Single-residue swaps in a nanobody designed against a RidA family protein

The target was a RidA family protein from an Actinomycetes bacterium: MGKRGLGKVVHAGREMVWGKGAVAGGFVFLSGAEARADDTDDPVEGVAAQSELALERIKARLEEAGARLDDVVKFVWYLTDRALEQEFYAARDGWLARHAPKLLAERSYASTLLIVGLAKPEMLVEIDCIAWLGVDSRG

The starting nanobody, numbered sequentially along its chain, was: QVQLQESGGGLVQAGGSLRLSCAASGSSIRNRVVGWYRQAPGKQREFVAISDEIVAFYAGSVKGRFTISRDNAKNTVYLQMNSLEPEDTAVYYCNVYKGEFLYWGQGTQVTVSA

Co-folded model of the target and the binder:
């Protein structure tokens, strides 16, 4: 019943000092999903493409943890510029409608959006995610 | 910012069909997520259908009988309801996801008699 890590993050063939995430107490905590190509200096251009890439990474990491997108209880969305909000919302909503339509339709997750600086100048969006695997809930 | 007006509701016998329309104004529905929900008397509003430009998803109780669609040129969302049952009696609401907000129509009554 203890804490379990989800494995290493690798960029450009190098291991990072943080992991993909952790599972504890039935919750899955993912490291922030980066919105650029993993192993290249080539930017993924535009907030729509970056949002979709970050969401694809979240989906894959949830699956590695034994979770699904419908298990998400919290997203935190980080954008670098208010001017990107409308394009971001459209990409997010469209992606969720295709890959987690029940989650989107029921609005069964908490959500926070912030305008902040991110670690790299080419990043326009980063996404945090917490999911619930469902332990014996008795509640 | 977005105004939605449903129409096409009415009284229909079980086994019948209706097509609901939801005309949007103030903003385009192109590339936006749209949906239909319903509320029966004394019950909470419940999900019926949701779609983007590519895929649609339905509540289990209506899957195979109802079809959501859109006409972007008319800025209109539709719900084709076939094989209607008395349990489908409700006020039907359309919505559109835009920015931070869900925008809702005022609803149209569908009544299915046995």
């Amino acid at each position: 019943m203890g804490k379990r890590g989800l494995g290493k993050v690798v960029h450009a063939g190098r291991e990072m000092v943080w992991g993909k995430g952790a599972v504890a107490g039935g919750f899955v905590f993912l490291s922030g999903a980066e919105a650029r190509a993993d192993d290249t200096d080539d930017p993924v251009e535009g907030v729509a493409a970056q949002s979709e890439l970050a969401l694809e990474r979240i989906k894959a990491r949830l699956e590695e943890a034994g979770a699904r997108l419908d298990d998400v209880v919290k997203f935190v969305w980080y954008l670098t510029d208010r001017a990107l909000e409308q394009e971001f919302y459209a990409a997010r909503d469209g992606w969720l409608a295709r890959h987690a339509p029940k989650l989107l339709a029921e609005r069964s997750y908490a959500s926070t959006l912030l305008i902040v600086g991110l670690a790299k100048p080419e990043m326009l969006v980063e996404i945090d995610c917490i999911a619930w695997l469902g332990v014996d809930s008795r509640g | 910012q977005v105004q939605l007006q449903e129409s096409g509701g009415g009284l229909v016998q079980a086994g019948g069909s209706l097509r609901l329309s939801c005309a949007a104004s103030g903003s385009s529905i192109r590339n936006r997520v749209v949906g239909w929900y319903r509320q029966a008397p004394g019950k909470q509003r419940e999900f019926v259908a949701i779609s983007d430009e590519i895929v649609a998803f339905y509540a289990g109780s209506v899957k195979g009988r109802f079809t959501i669609s859109r006409d972007n040129a008319k800025n209109t969302v539709y719900l084709q309801m076939n094989s209607l049952e008395p349990e489908d009696t409700a006020v039907y609401y359309c919505n559109v996801y835009k920015g931070e907000f869900l925008y809702w129509g005022q609803g149209t009554q569908v009544t299915v008699s046995a």

All structures and effects on binding described here were computed, and none was measured.

(1) The first candidate swapped I to A at position 50, in CDR2, and ranked worse than the starting design, which remained the reference. Alanine removes most of a hydrophobic side chain, but neither design was placed reliably on the target, so no particular contact could be blamed.

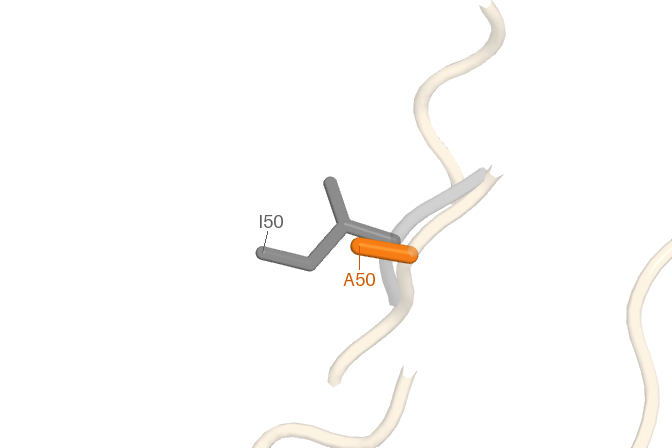
I to A at position 50, with the old binder overlaid on the new pose, the old side chain gray and the new orange; target residues, blue in close-ups, are too distant to appear. Each close-up shows one of several predicted models, with close polar atoms joined by dashes; the text follows the consensus of the predictions, so the two can differ.

(2) Swapping Y to N at position 97, in CDR3, was predicted to be damaging. A broad aromatic ring gave way to a small polar amide, although both complexes were too uncertain to show why this mattered.

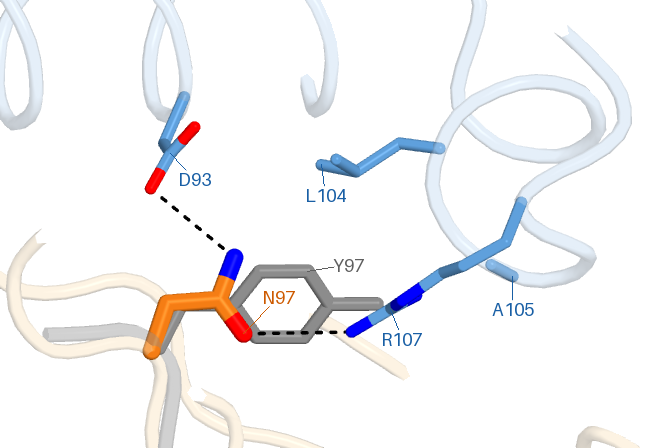
Y to N at position 97, with target D93, L104, A105 and R107.

(3) In CDR1, V to F at position 33 was expected to reduce affinity. The added bulk left the binding mode unresolved, and no contacts could explain the result.

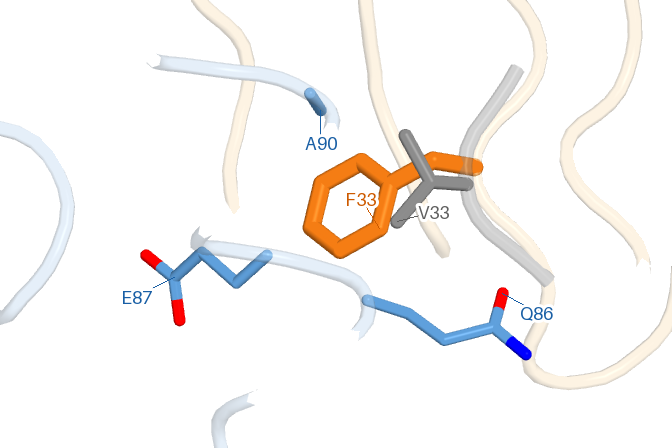
V to F at position 33, the old binder superimposed on the new pose, with target Q86, E87 and A90.

(4) The candidate with F to L at position 57, in CDR2, ranked worse. Leucine is hydrophobic but lacks a flat ring, which hinted that shape mattered, though neither model was dependable enough to confirm it.

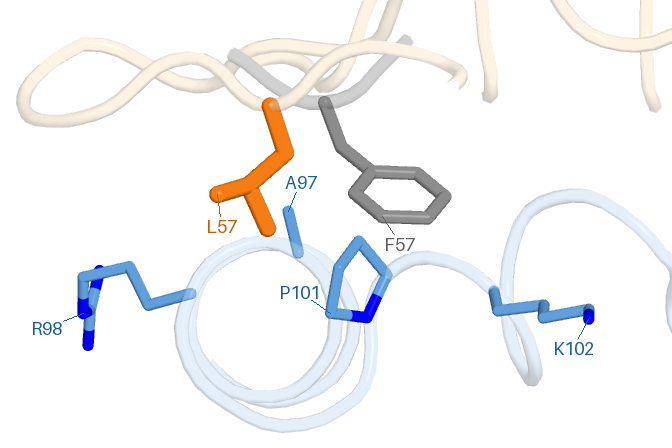
F to L at position 57, with target A97, R98, P101 and K102.

(5) A swap of L to G at position 102, in CDR3, was predicted to diminish binding. The nanobody's placement was uncertain with or without this side chain, leaving the cause open.

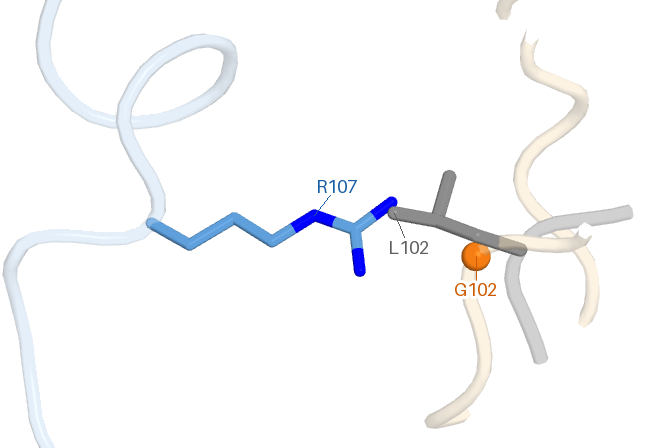
L to G at position 102, with target R107.

(6) Changing K to L at position 98, in CDR3, was predicted to be advantageous, and this candidate became the reference. The nanobody now had a credible pose, yet its L98 made no consistent contact with the target. The benefit may have been indirect, arising from the loss of a positive charge or from altered loop conformation.

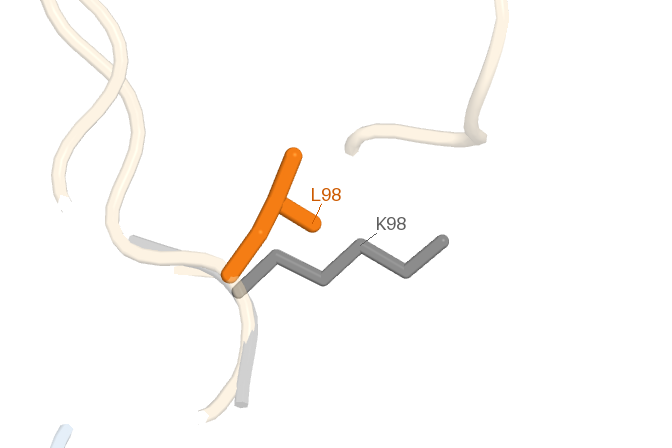
K to L at position 98, with no target residue near enough to be shown.

(7) On this background, Y to Q at position 97 was predicted to destabilize the complex greatly. Binder Y97 had rested against target D93 and L104 and hydrogen-bonded to the backbone of the latter. With glutamine the defined pose disappeared, suggesting that an ability to form hydrogen bonds could not substitute for the ring.

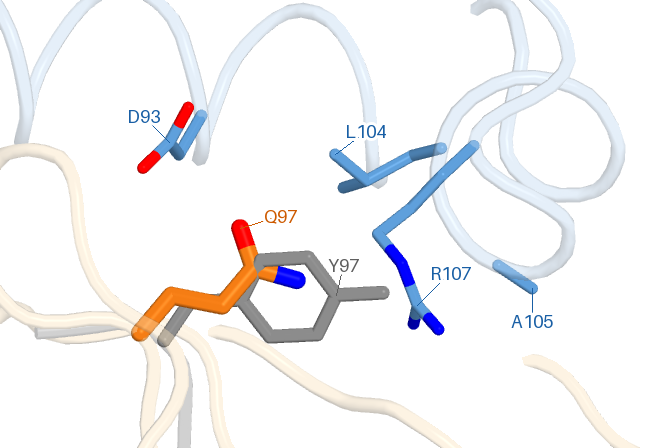
Y to Q at position 97, with target D93, L104, A105 and R107.

(8) The CDR2 swap of I to F at position 50 ranked worse than the reference. Isoleucine had lain against target L104 and A105, whereas phenylalanine gave no reliable complex. Since alanine had also fared worse, this nonpolar helical patch seemed to suit a side chain of intermediate size.

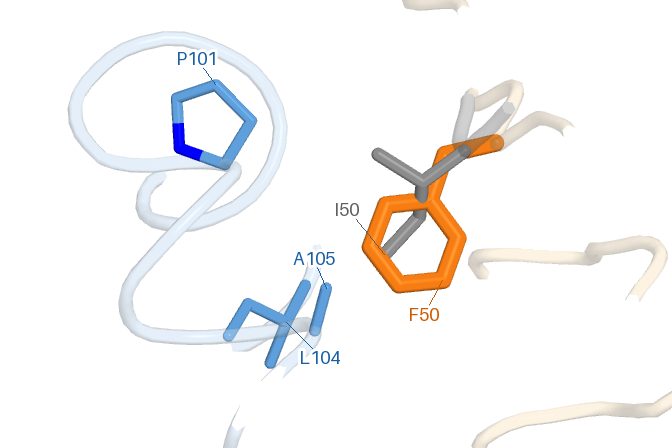
I to F at position 50, with target P101, L104 and A105.

(9) L to G at position 102, now combined with binder L98, was expected to enhance affinity and was carried forward. Leucine had pressed against target R107, which glycine only grazed. Elsewhere, binder R32 gained a hydrogen bond to target Q86, and binder I50 and F57 gained packing with target P101 and K102, respectively. Binder V33 lost its contact with target A97, as did binder I50 with target L104. A smaller, more flexible residue may have let the nanobody settle differently. The opposite outcome in candidate 5 indicated that the benefit depended on the swap at position 98.

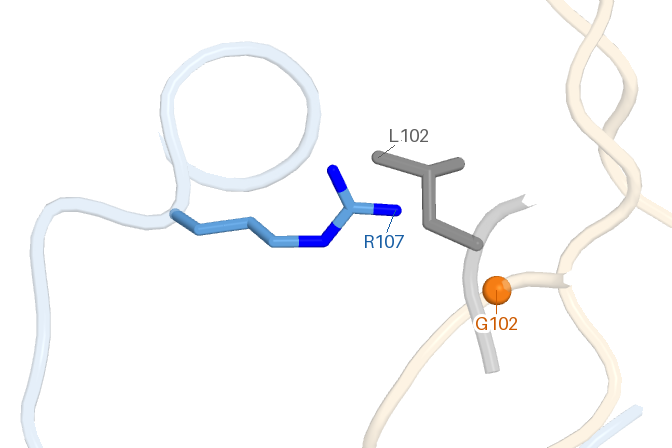
L to G at position 102, beside target R107.

(10) With L to I at position 98, the candidate ranked far worse. Leucine had only brushed target Q86 and Y89, so its contacts hardly explained why its isomer left no trustworthy pose. Isoleucine branches closer to the backbone and may have disfavored the shape CDR3 had adopted.

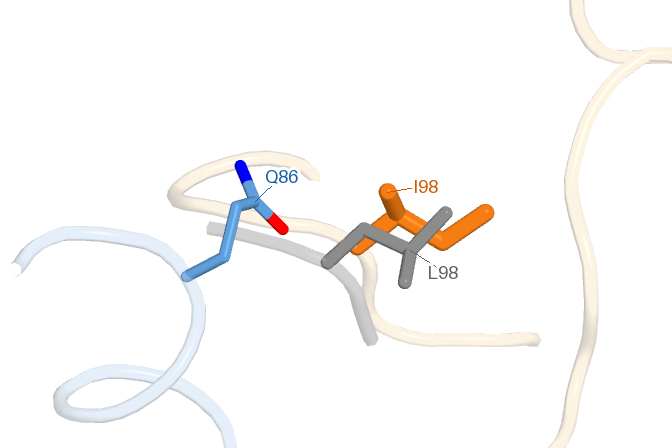
L to I at position 98, with target Q86.

(11) Swapping F to E at position 57 was predicted to diminish binding sharply. The ring had packed against target P101 and K102. Although glutamate could in principle pair with that lysine, the pose became uncertain, suggesting that nonpolar contact with the proline and the lysine's hydrocarbon chain mattered more.

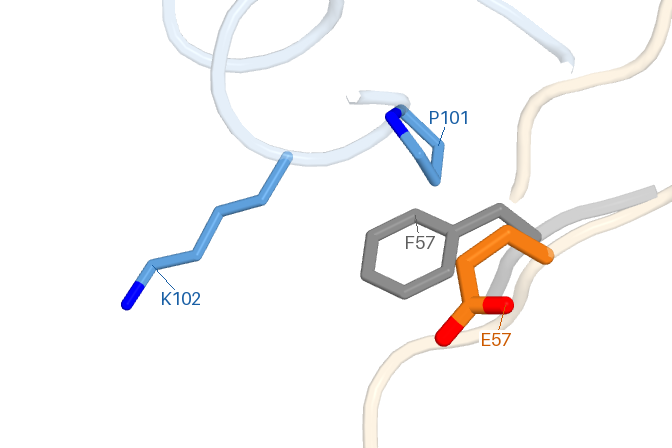
F to E at position 57, with target P101 and K102.

(12) Y to Q at position 97, repeated on the reference containing binder G102, was predicted to be severely damaging. Here tyrosine had contacted target D93, L104 and R107, and glutamine again left the complex ill defined. This strengthened the inference that the site favored a broad ring.

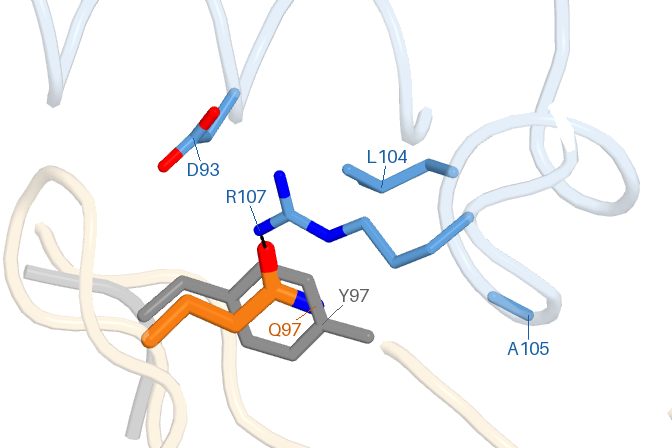
Y to Q at position 97, among target D93, L104, A105 and R107.

(13) In CDR3, E to F at position 100 was expected to reduce affinity. Glutamate had formed a salt bridge with target R92 and a hydrogen bond to target S111. Phenylalanine could make neither, and its glancing contact with target Y89 apparently did not compensate.

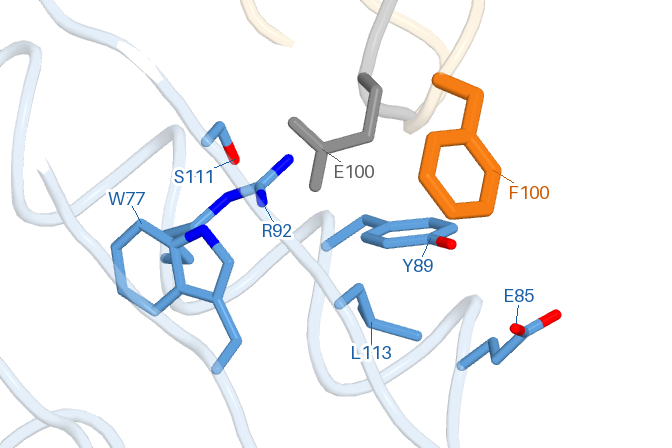
E to F at position 100, with target residues including W77, Y89, R92 and S111.

(14) The candidate carrying F to I at position 57 ranked far worse. Where phenylalanine had covered target P101 and K102, isoleucine yielded no convincing placement. Together with the leucine and glutamate results, this implied that the flat aromatic face mattered beyond hydrophobicity alone.

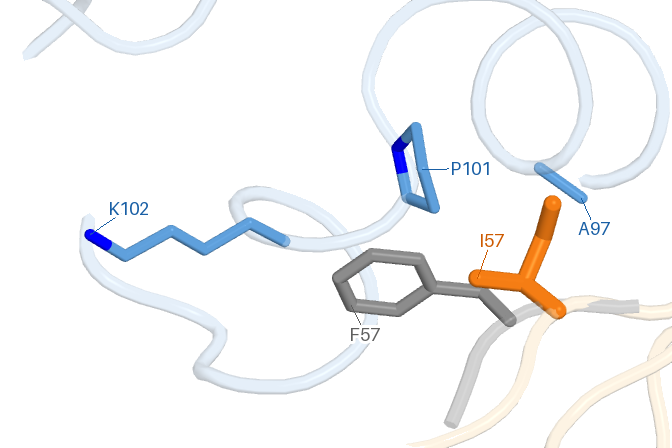
F to I at position 57, with target A97, P101 and K102.

(15) A swap of Y to F at position 97 was predicted to stabilize the complex and was retained. Phenylalanine preserved the packing that tyrosine had made with target D93, L104 and R107. The hydroxyl thus appeared dispensable, whereas every swap removing the ring had ranked worse. The unchanged contacts did not explain the gain, although a ring without a polar group may have been easier to bury.

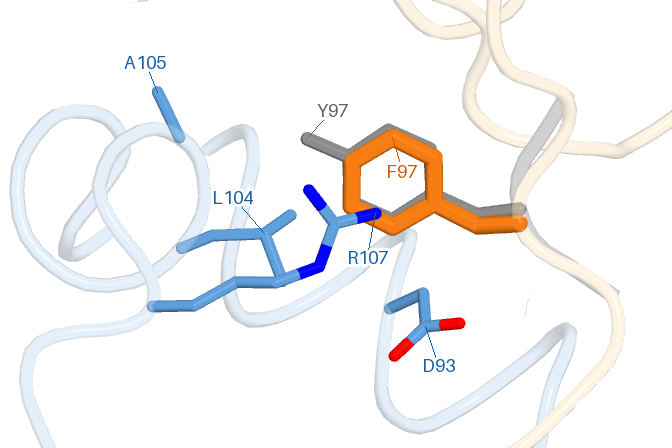
Y to F at position 97, with target D93, L104, A105 and R107.

The best design was candidate 15, which combined K to L at position 98, L to G at position 102 and Y to F at position 97. It ranked far better than the start, and its interface was predicted with moderate confidence.

Its sequence was: QVQLQESGGGLVQAGGSLRLSCAASGSSIRNRVVGWYRQAPGKQREFVAISDEIVAFYAGSVKGRFTISRDNAKNTVYLQMNSLEPEDTAVYYCNVFLGEFGYWGQGTQVTVSA

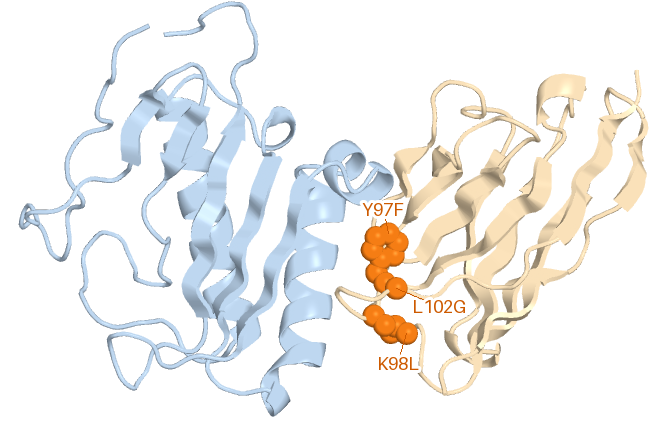
The whole final complex, with the target pale blue, the binder pale orange and the side chains that differ from the start as orange spheres.

Against this target, the predictions favored nonpolar packing on a mostly helical surface, supported by polar pairs. They preferred phenylalanine at binder position 97, against target D93, L104 and R107, and at position 57, against target P101 and K102. Binder position 50 suited the medium-sized isoleucine, beside target P101 and A105. Position 100 suited glutamate, which in the final model paired with target R92 and hydrogen-bonded to target W77 and S111. Leucine at binder position 98, whose backbone hydrogen-bonded to target Q86, and glycine at 102 in its presence seemed to help mainly indirectly.

Other modelled contacts were little tested or untested. Binder V33 lay against target D93 and L104, binder F47 against target A105 and E106, and binder V55 against target R98, which formed a salt bridge with binder D52. Binder R32, Y37 and N95 hydrogen-bonded to the target at Q86, the A105 backbone and R107, respectively.

In the binder, the predictions argued against removing the rings at 57 and 97, placing phenylalanine at 33, 50 or 100, shrinking 50 to alanine, and using lysine or isoleucine at 98.